Side-chain changes in a minibinder against a DUF3038 protein

The target was a DUF3038 domain-containing protein from Cyanobacteriota.

Target sequence: MLSEQDLQELESTLLPALERHHLRLLAHSLRCLQQAAQGSTAMPAQEGLMTWAQQQPNLAVDPTFIPVLVEQLAKAAVQLEAIGVDAGKAPLALEISDLVRWGQQQADQRIGDTLKPPEH

Starting binder sequence: SFLIDFLKEMIRFAKKLVRFLEKNDDEDNEFFDFVVDMAEYYKMKAKELKEEEEEEDEDEDEEVEELIEELSRLLERLQKIRKRFKRKRQ

Here is the predicted structure of the unmutated complex.
Amino acid sequence: MLSEQDLQELESTLLPALERHHLRLLAHSLRCLQQAAQGSTAMPAQEGLMTWAQQQPNLAVDPTFIPVLVEQLAKAAVQLEAIGVDAGKAPLALEISDLVRWGQQQADQRIGDTLKPPEH
Amino acid sequence: SFLIDFLKEMIRFAKKLVRFLEKNDDEDNEFFDFVVDMAEYYKMKAKELKEEEEEEDEDEDEEVEELIEELSRLLERLQKIRKRFKRKRQ
């Protein structure tokens, strides 16, 4: 899934905990989606994700988790498509650095929202 | 209801993963980090959503808190297992 290099890049961020775990979740999901796509540039449909997940021996620990994982991957695919538009890249061509940049932008927006004074 | 269902499934998977890894510490499950990060994210998101919601059913809020606490205990066990495998970044 994620390489040691990928993990190092994600760990080097100075993001708050929620944003860090969100990035790691998206990165994990990206690697799964890339595997499920088998070299295609097309985002896998839910049926393709289900088939891919059922073929993963390390999910045999509890195969009833497979639908939960597929739901997470489908949600991540939508988010990765939006990130891809922002980065000018196909979502399955995104790099970890693209995700880190996006995460920093999200953290800045949350900090701004949190500091927004009550008005009315 | 979706959050409760998802937390329950995360707990079930984490329990099975913990048991497997505690009994088979010479085997690395490639979904280990994925499960840990998914569980951490949903735990934090659940806390955020709970604080931002002013409704709902008080029984539902209490169930979410119990599930978050259980998931937190499982995450502590998973993190201890991760330290034994000594995943190095260097």

All structures and effects on binding described here came from prediction, not measurement, and are at best reasonable guesses.

The first mutant of the binder had aspartate in place of Glu30 and glutamate in place of Tyr41, and its predicted affinity was lower. The tyrosine, in helix 2, had lain against target Leu18, His21, His22 and Leu25. Glutamate hydrogen-bonded to the histidines but lost Leu18, while loop residue 30 moved from target Asn58 to Met1 and the binder shifted. A carboxylate was probably a poor substitute for a ring on this partly hydrophobic patch.

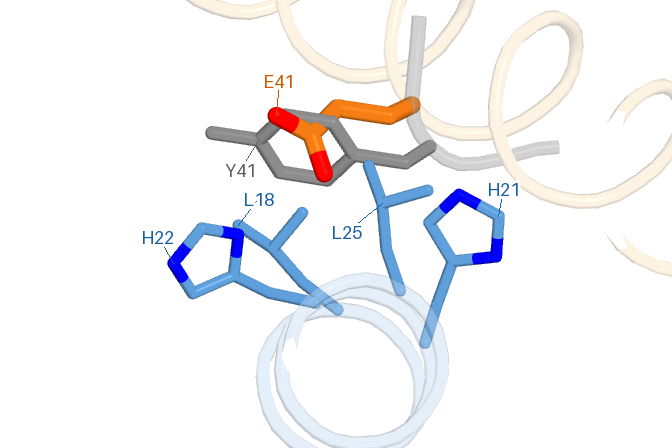
Glutamate in place of Tyr41 near target Leu18, His21, His22 and Leu25, with the old side chain gray, the new one orange and target residues blue. Throughout, dashed lines are the polar contacts of just the one model drawn; some don't hold up in repeat predictions, and the text doesn't count them.

Tryptophan in place of Phe6, with threonine in place of Phe34, also underperformed the parent sequence in silico. Phe34, in helix 2, had nestled among target Leu25, His28, Ser29, Cys32, Leu69 and Leu73. The binder now adopted a different pose, with the small, polar threonine at target Arg24 and residue 6, in helix 1, moved from target Val68 to Leu18 and His22. Either change could have caused the rearrangement.

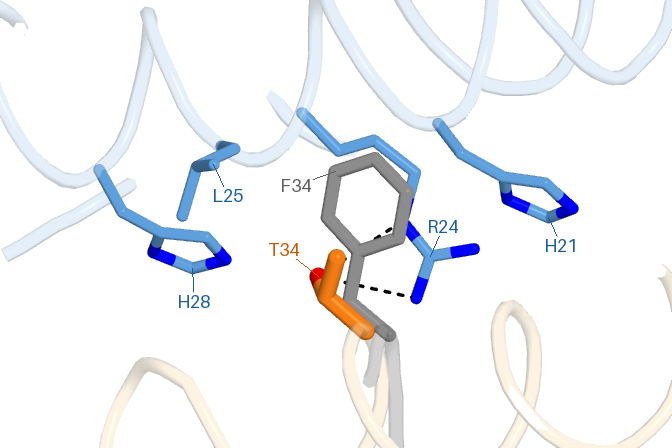
Threonine in place of Phe34 near target His21, Arg24, Leu25 and His28, with the old binder laid onto the new pose.

Glutamate in place of Asp28 and arginine in place of Glu30 left computed binding about the same, and the parent sequence was retained. Residue 28 only grazed target Asn58 in either form, and residue 30 traded Asn58 for Met1. These loop positions seemed tolerant, even of a charge reversal.

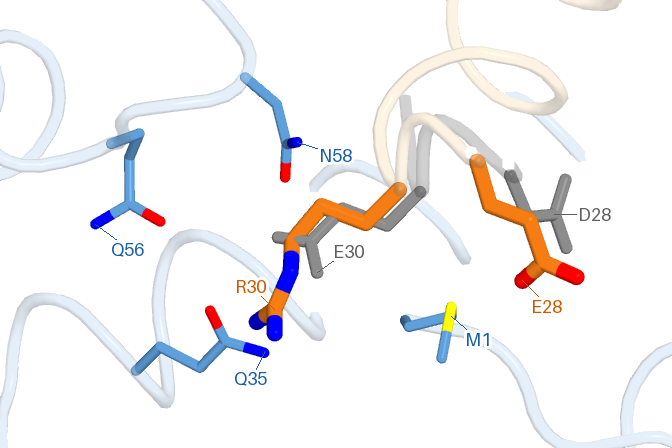
Glutamate in place of Asp28 and arginine in place of Glu30, with target Met1, Gln35, Gln56 and Asn58.

With isoleucine in place of Tyr41 and glutamate in place of Lys45, computed binding went down. Isoleucine kept target His21, His22 and Leu25 but missed Leu18, and residue 45 lost its faint contact with that same leucine. Binder Asp33 and Asp37 also let go of target His28. Uncovering Leu18 may have contributed, as in the glutamate mutant at position 41.

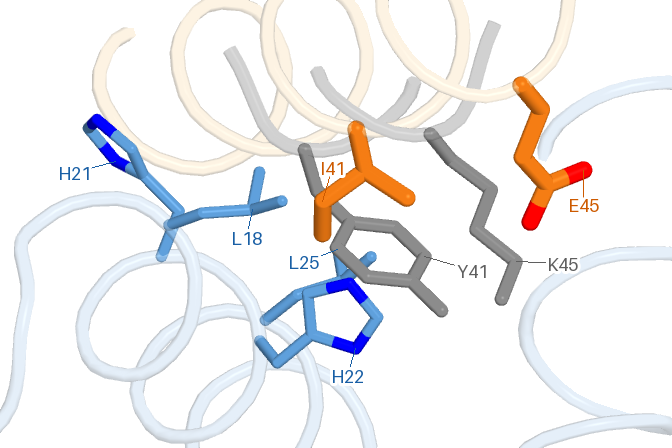
Isoleucine in place of Tyr41 and glutamate in place of Lys45, with target Leu18, His21, His22 and Leu25.

Tyrosine in place of Asp37, together with phenylalanine in place of Met38, was expected to reduce affinity. The aspartate, in helix 2, had formed a salt bridge with target Arg24 and hydrogen bonds with His21 and His28, none of which tyrosine preserved. Residue 38 kept target Leu25 but exchanged Phe65 for Gln72. Both the lost charge pairing and the bulk of the new rings were plausible costs.

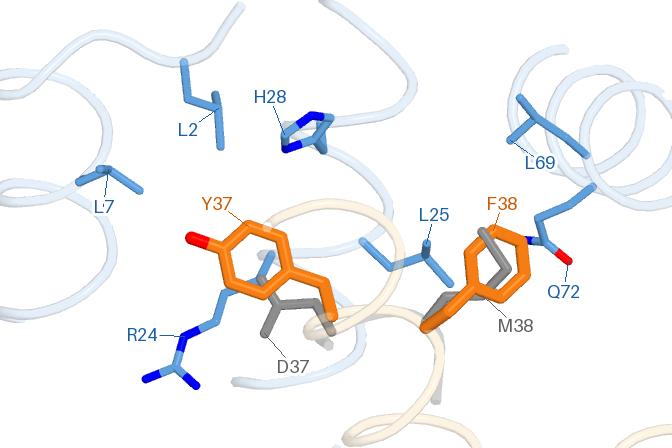
Tyrosine in place of Asp37 and phenylalanine in place of Met38, with target residues including Arg24, Leu25, His28 and Gln72.

A mutant with histidine in place of Met38 and phenylalanine in place of Tyr42 was inferior by the score. Histidine likewise turned from target Phe65 to Gln72, and removing the hydroxyl at binder position 42 removed a hydrogen bond to Gln72. Binder Arg12 also lost its bonds to target Asp62 and Thr64. A polar ring may have suited the hydrophobic site less well than flexible methionine.

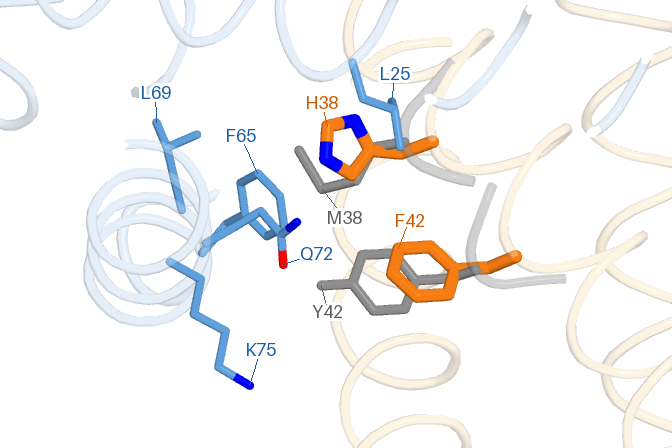
Histidine in place of Met38 and phenylalanine in place of Tyr42, with target Leu25, Phe65, Leu69, Gln72 and Lys75.

Serine in place of Asp33 and lysine in place of Phe34 made predicted affinity much lower. The complex could not be modelled reliably, so the new contacts were unknown. Asp33 had bonded to target His28 through the backbone, an interaction serine could in principle keep. The likelier difficulty was a charged lysine at the largely hydrophobic site that had held Phe34.

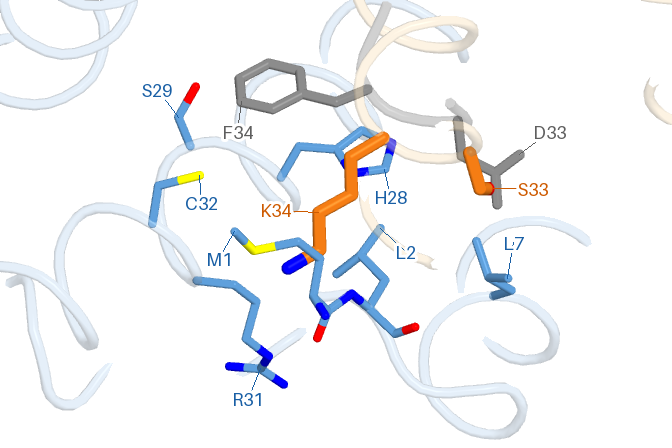
Serine in place of Asp33 and lysine in place of Phe34, laid onto the parent's pose near target His28, Ser29, Arg31 and Cys32.

Lysine in place of Phe13, with threonine in place of Met44, outperformed the parent sequence in silico. Phe13, in helix 1, had rested on target Asp62 and Phe65. In a shifted pose, lysine lay along target Val68 and formed a salt bridge with Glu71, despite the like charge of nearby Lys75. Binder Leu17 now met target Phe65, while binder Phe2 and Phe6 lost their contacts. Threonine, in helix 2, kept methionine's partners, target Ala17, Leu18 and His21. The new charge pair and the repacking may have helped, but neither change was tested alone. This mutant became the parent sequence.

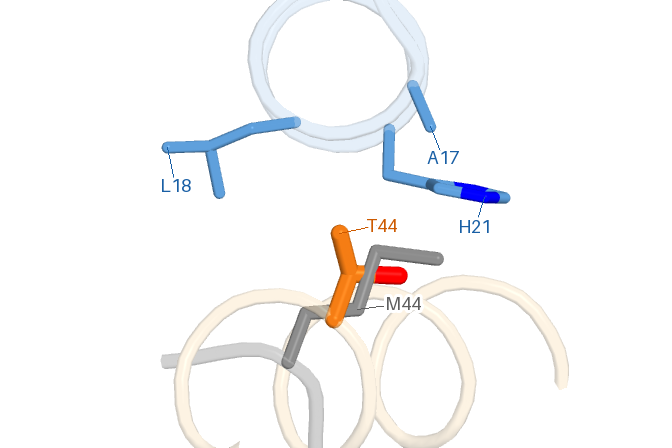
Threonine in place of Met44, with target Ala17, Leu18 and His21.

Computed binding went down sharply with leucine in place of Phe34 and tyrosine in place of Met38. Of the phenylalanine's broad set of partners, leucine held only target His28 and Leu69. Tyrosine gained a hydrogen bond to target Ser29 but gave up methionine's contacts with Phe65 and Leu69. The new bond apparently could not repay the loss of hydrophobic packing at these neighbouring positions.

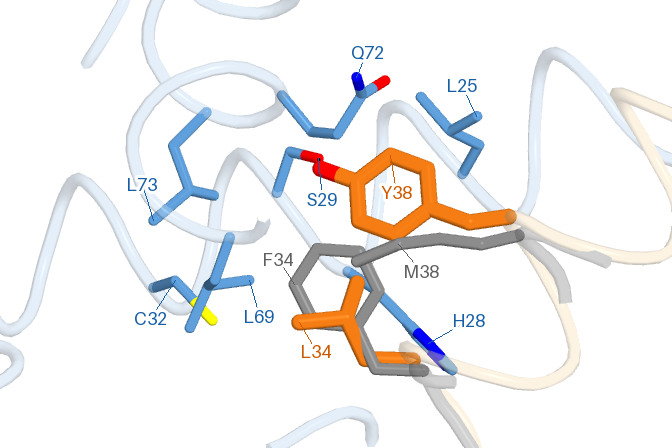
Leucine in place of Phe34 and tyrosine in place of Met38, with target residues including Leu25, His28, Ser29 and Leu69.

Arginine in place of Met38 and aspartate in place of Glu40 were together expected to reduce affinity greatly. No trustworthy binding geometry emerged. Met38 had been surrounded by target Leu25, Phe65, Leu69 and Gln72, whereas Glu40 had touched only His21. Burying a guanidinium group among those mostly nonpolar residues seemed a more probable cause than shortening the acid.

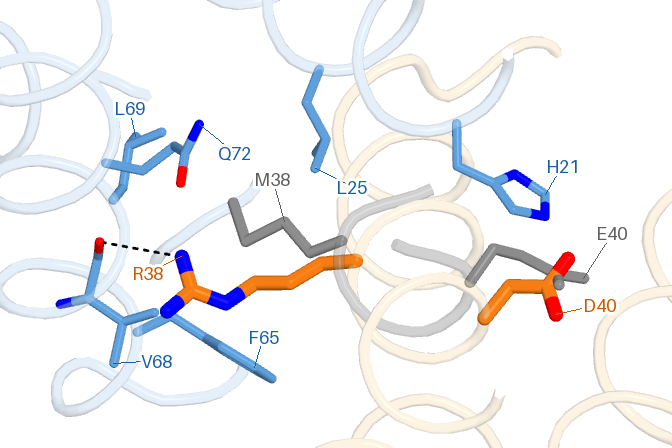
Arginine in place of Met38 and aspartate in place of Glu40, with target His21, Leu25, Phe65, Val68, Leu69 and Gln72.

The mutant with phenylalanine in place of Glu30 and glutamate in place of Phe34 was far inferior by the score. The new loop ring added target Trp52 to the existing Met1 contact. Glutamate hydrogen-bonded to target Ser29 and stayed against Leu25, His28 and Leu69, but lost Cys32, Gln72 and Leu73. As with lysine, the cost of stripping water from a charge at position 34 probably outweighed any gains.

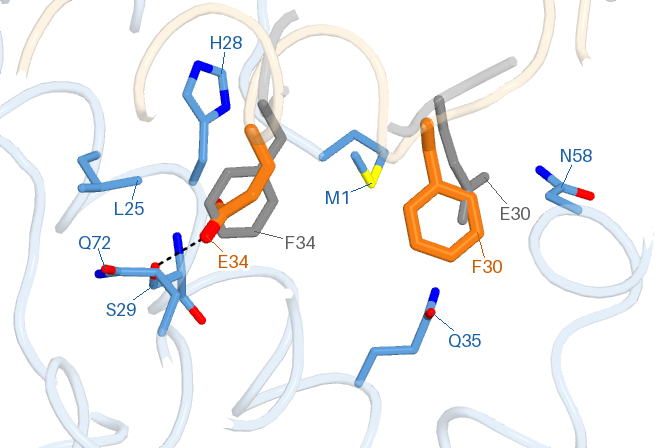
Phenylalanine in place of Glu30 and glutamate in place of Phe34, with target residues including Met1, Leu25, His28 and Ser29.

Predicted affinity was lower with isoleucine in place of both Phe20 and Lys23, in helix 1. The phenylalanine had spanned target Leu59, Val61 and Phe65, whereas isoleucine reached only Val61. Residue 23 lost target Asp62, and the salt bridge from binder Lys13 to target Glu71 disappeared. The shorter, branched side chains seemed to lack the reach of those they replaced.

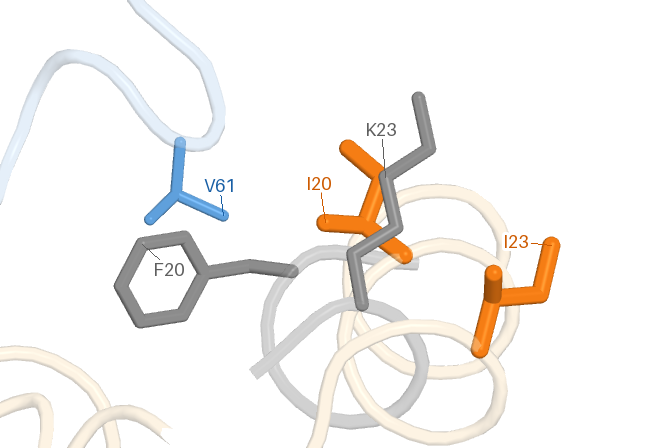
Isoleucine in place of Phe20 and Lys23 near target Val61, with the old binder laid onto the new pose.

Valine in place of Asn24, combined with alanine in place of Val64, was expected to enhance affinity. Loop residue 24 only brushed target Val61 before and after, and residue 64, in helix 3, made no lasting contact. Elsewhere, binder Glu30 gained packing and a hydrogen bond with target Asn58, while binder Met38 lost target Leu69. Direct contacts at the changed positions did not explain the gain. Both changes were carried forward in the new parent sequence.

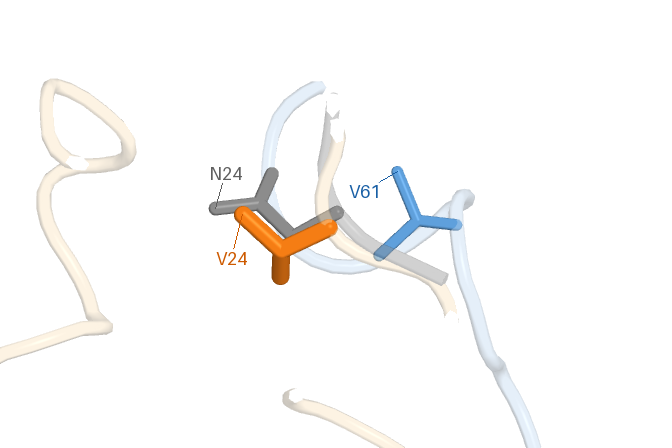
Valine in place of Asn24, with target Val61.

Methionine in place of Leu21 and valine in place of Asp61 made no clear difference in silico and were not kept. These binder positions, in helices 1 and 3, had no persistent contact with the target in either form, which fitted the neutral result.

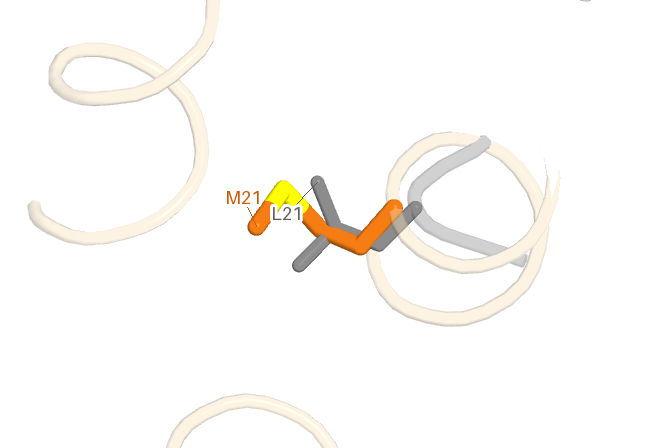
Methionine in place of Leu21, with no target residue close enough to be drawn.

With arginine in place of Glu40 and alanine in place of Glu52, predicted affinity was essentially unchanged, and the parent sequence stood. Arginine kept the contact with target His21, although it brought a positive charge near target Arg24, and residue 52 stayed clear of the interface. Position 40 evidently did not require an acid.

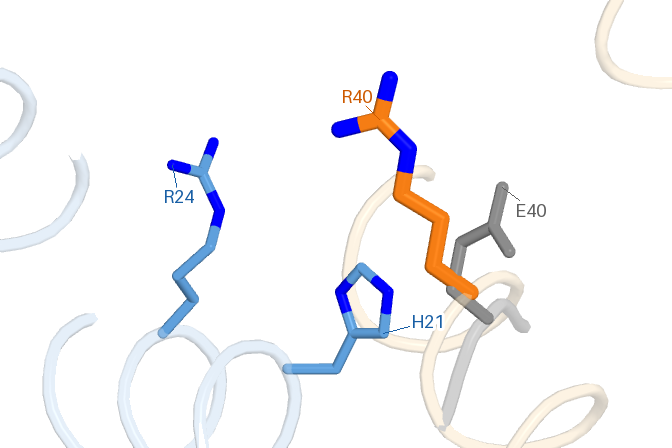
Arginine in place of Glu40, with target His21 and Arg24.

Threonine in place of both Asn29 and Asp33 underperformed in silico. The loop asparagine had hydrogen-bonded to the backbone of target Asn58. Threonine still touched that residue but made no such bond, and binder Glu30 lost its hold on Asn58 too. Closer packing of residue 33 on target His28 apparently did not compensate for the loosened loop.

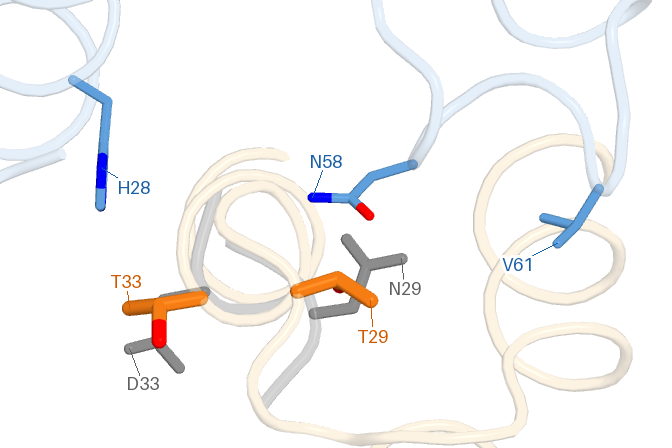
Threonine in place of Asn29 and Asp33, with target His28, Asn58 and Val61.

Leucine in place of Phe34, paired with arginine in place of Glu40, was about level with the parent sequence by the score and was not adopted. Leucine retained only target His28, while arginine again lay against target His21. Binder Asp37 gained target Leu25, and binder Thr44 hydrogen-bonded to target His21. The contacts did not readily explain why so much lost packing cost so little, but leucine alone now seemed an unlikely cause of the steep fall seen alongside tyrosine at position 38.

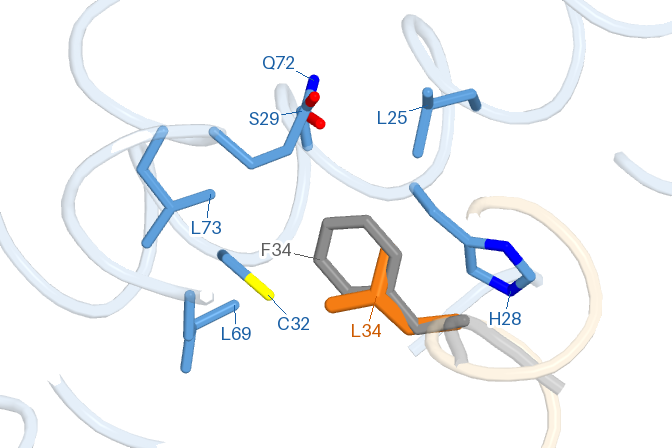
Leucine in place of Phe34, with target Leu25, His28, Ser29, Cys32, Leu69, Gln72 and Leu73.

Alanine in place of Leu17, with leucine in place of Phe34, sent computed binding down. Leu17, in helix 1, had covered target Phe65, which alanine scarcely reached, and residue 34 kept just target His28 and Leu69. Since leucine at 34 had been tolerated in another pairing, the truncation at 17 was the stronger suspect, though the two losses may have compounded.

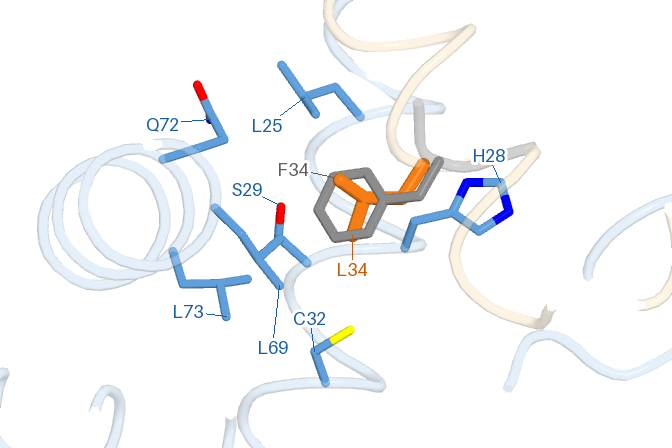
Leucine in place of Phe34, with target residues including Leu25, His28, Cys32 and Leu69.

Leucine in place of both Phe34 and Tyr41 gave a predicted affinity similar to that of the parent sequence, which was retained. Residue 34 contacted target Leu25, His28 and Leu69. Residue 41 lost target His21 but held Leu18, His22 and Leu25. Unlike glutamate and isoleucine, leucine preserved the Leu18 contact, which suggested that nonpolar coverage there mattered more than an aromatic ring.

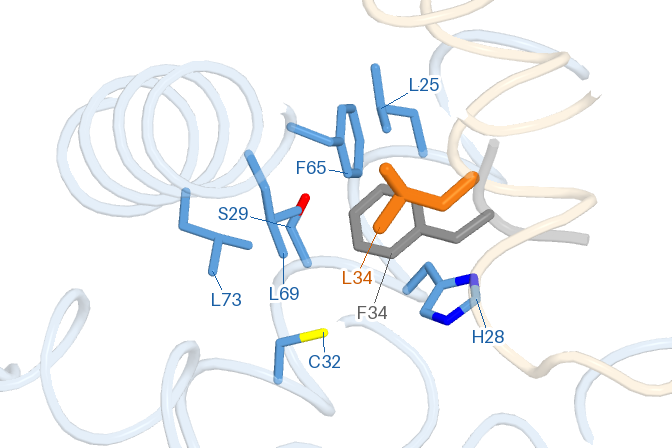
Leucine in place of Phe34, with target Leu25, His28, Ser29, Cys32, Phe65, Leu69 and Leu73.

The best design overall had lysine in place of Phe13, valine in place of Asn24, threonine in place of Met44 and alanine in place of Val64. It far outperformed the starting binder in silico, and its interface was predicted with confidence.

Final binder sequence: SFLIDFLKEMIRKAKKLVRFLEKVDDEDNEFFDFVVDMAEYYKTKAKELKEEEEEEDEDEDEEAEELIEELSRLLERLQKIRKRFKRKRQ

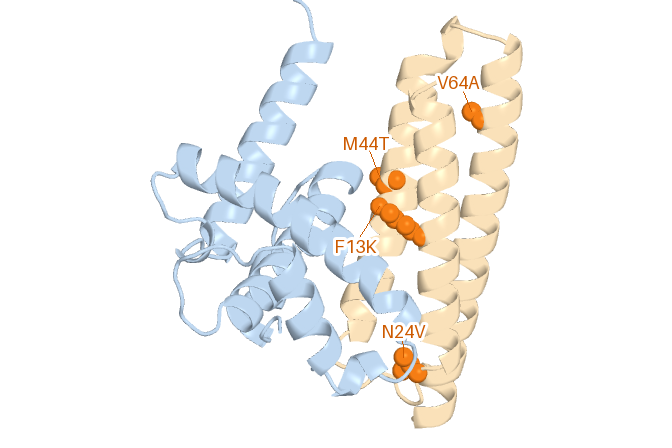
The whole final complex, with the target pale blue, the binder pale orange and the side chains that differ from the start as orange spheres.

The predictions favored a hydrophobic centre on binder helix 2, although every inference rested on paired changes. Position 34, facing target Leu25, His28, Cys32 and Leu69, suited phenylalanine or, in some pairings, leucine. Mutants with threonine there fared worse, and those with a charge far worse. Position 38 did best as flexible methionine, with every ring or charge accompanying a loss. Position 41 suited tyrosine or leucine reaching target Leu18. Binder Phe31 contacted target Trp52, Leu59 and Leu69, among others, but was never varied.

Around that centre, the predictions favored keeping large nonpolar side chains at binder positions 17 and 20 over target Phe65 and its neighbours. They also favored polar residues with nearby partners: binder Lys13 beside target Glu71, binder Asn29 at the target Asn58 backbone, and binder Asp37 by target Arg24 and His28. Binder positions 30 and 40 tolerated charge reversal. The changes to avoid, by these predictions, were burying a charge, shortening the side chains that covered target Phe65, and trading central hydrophobic packing for a hydrogen bond.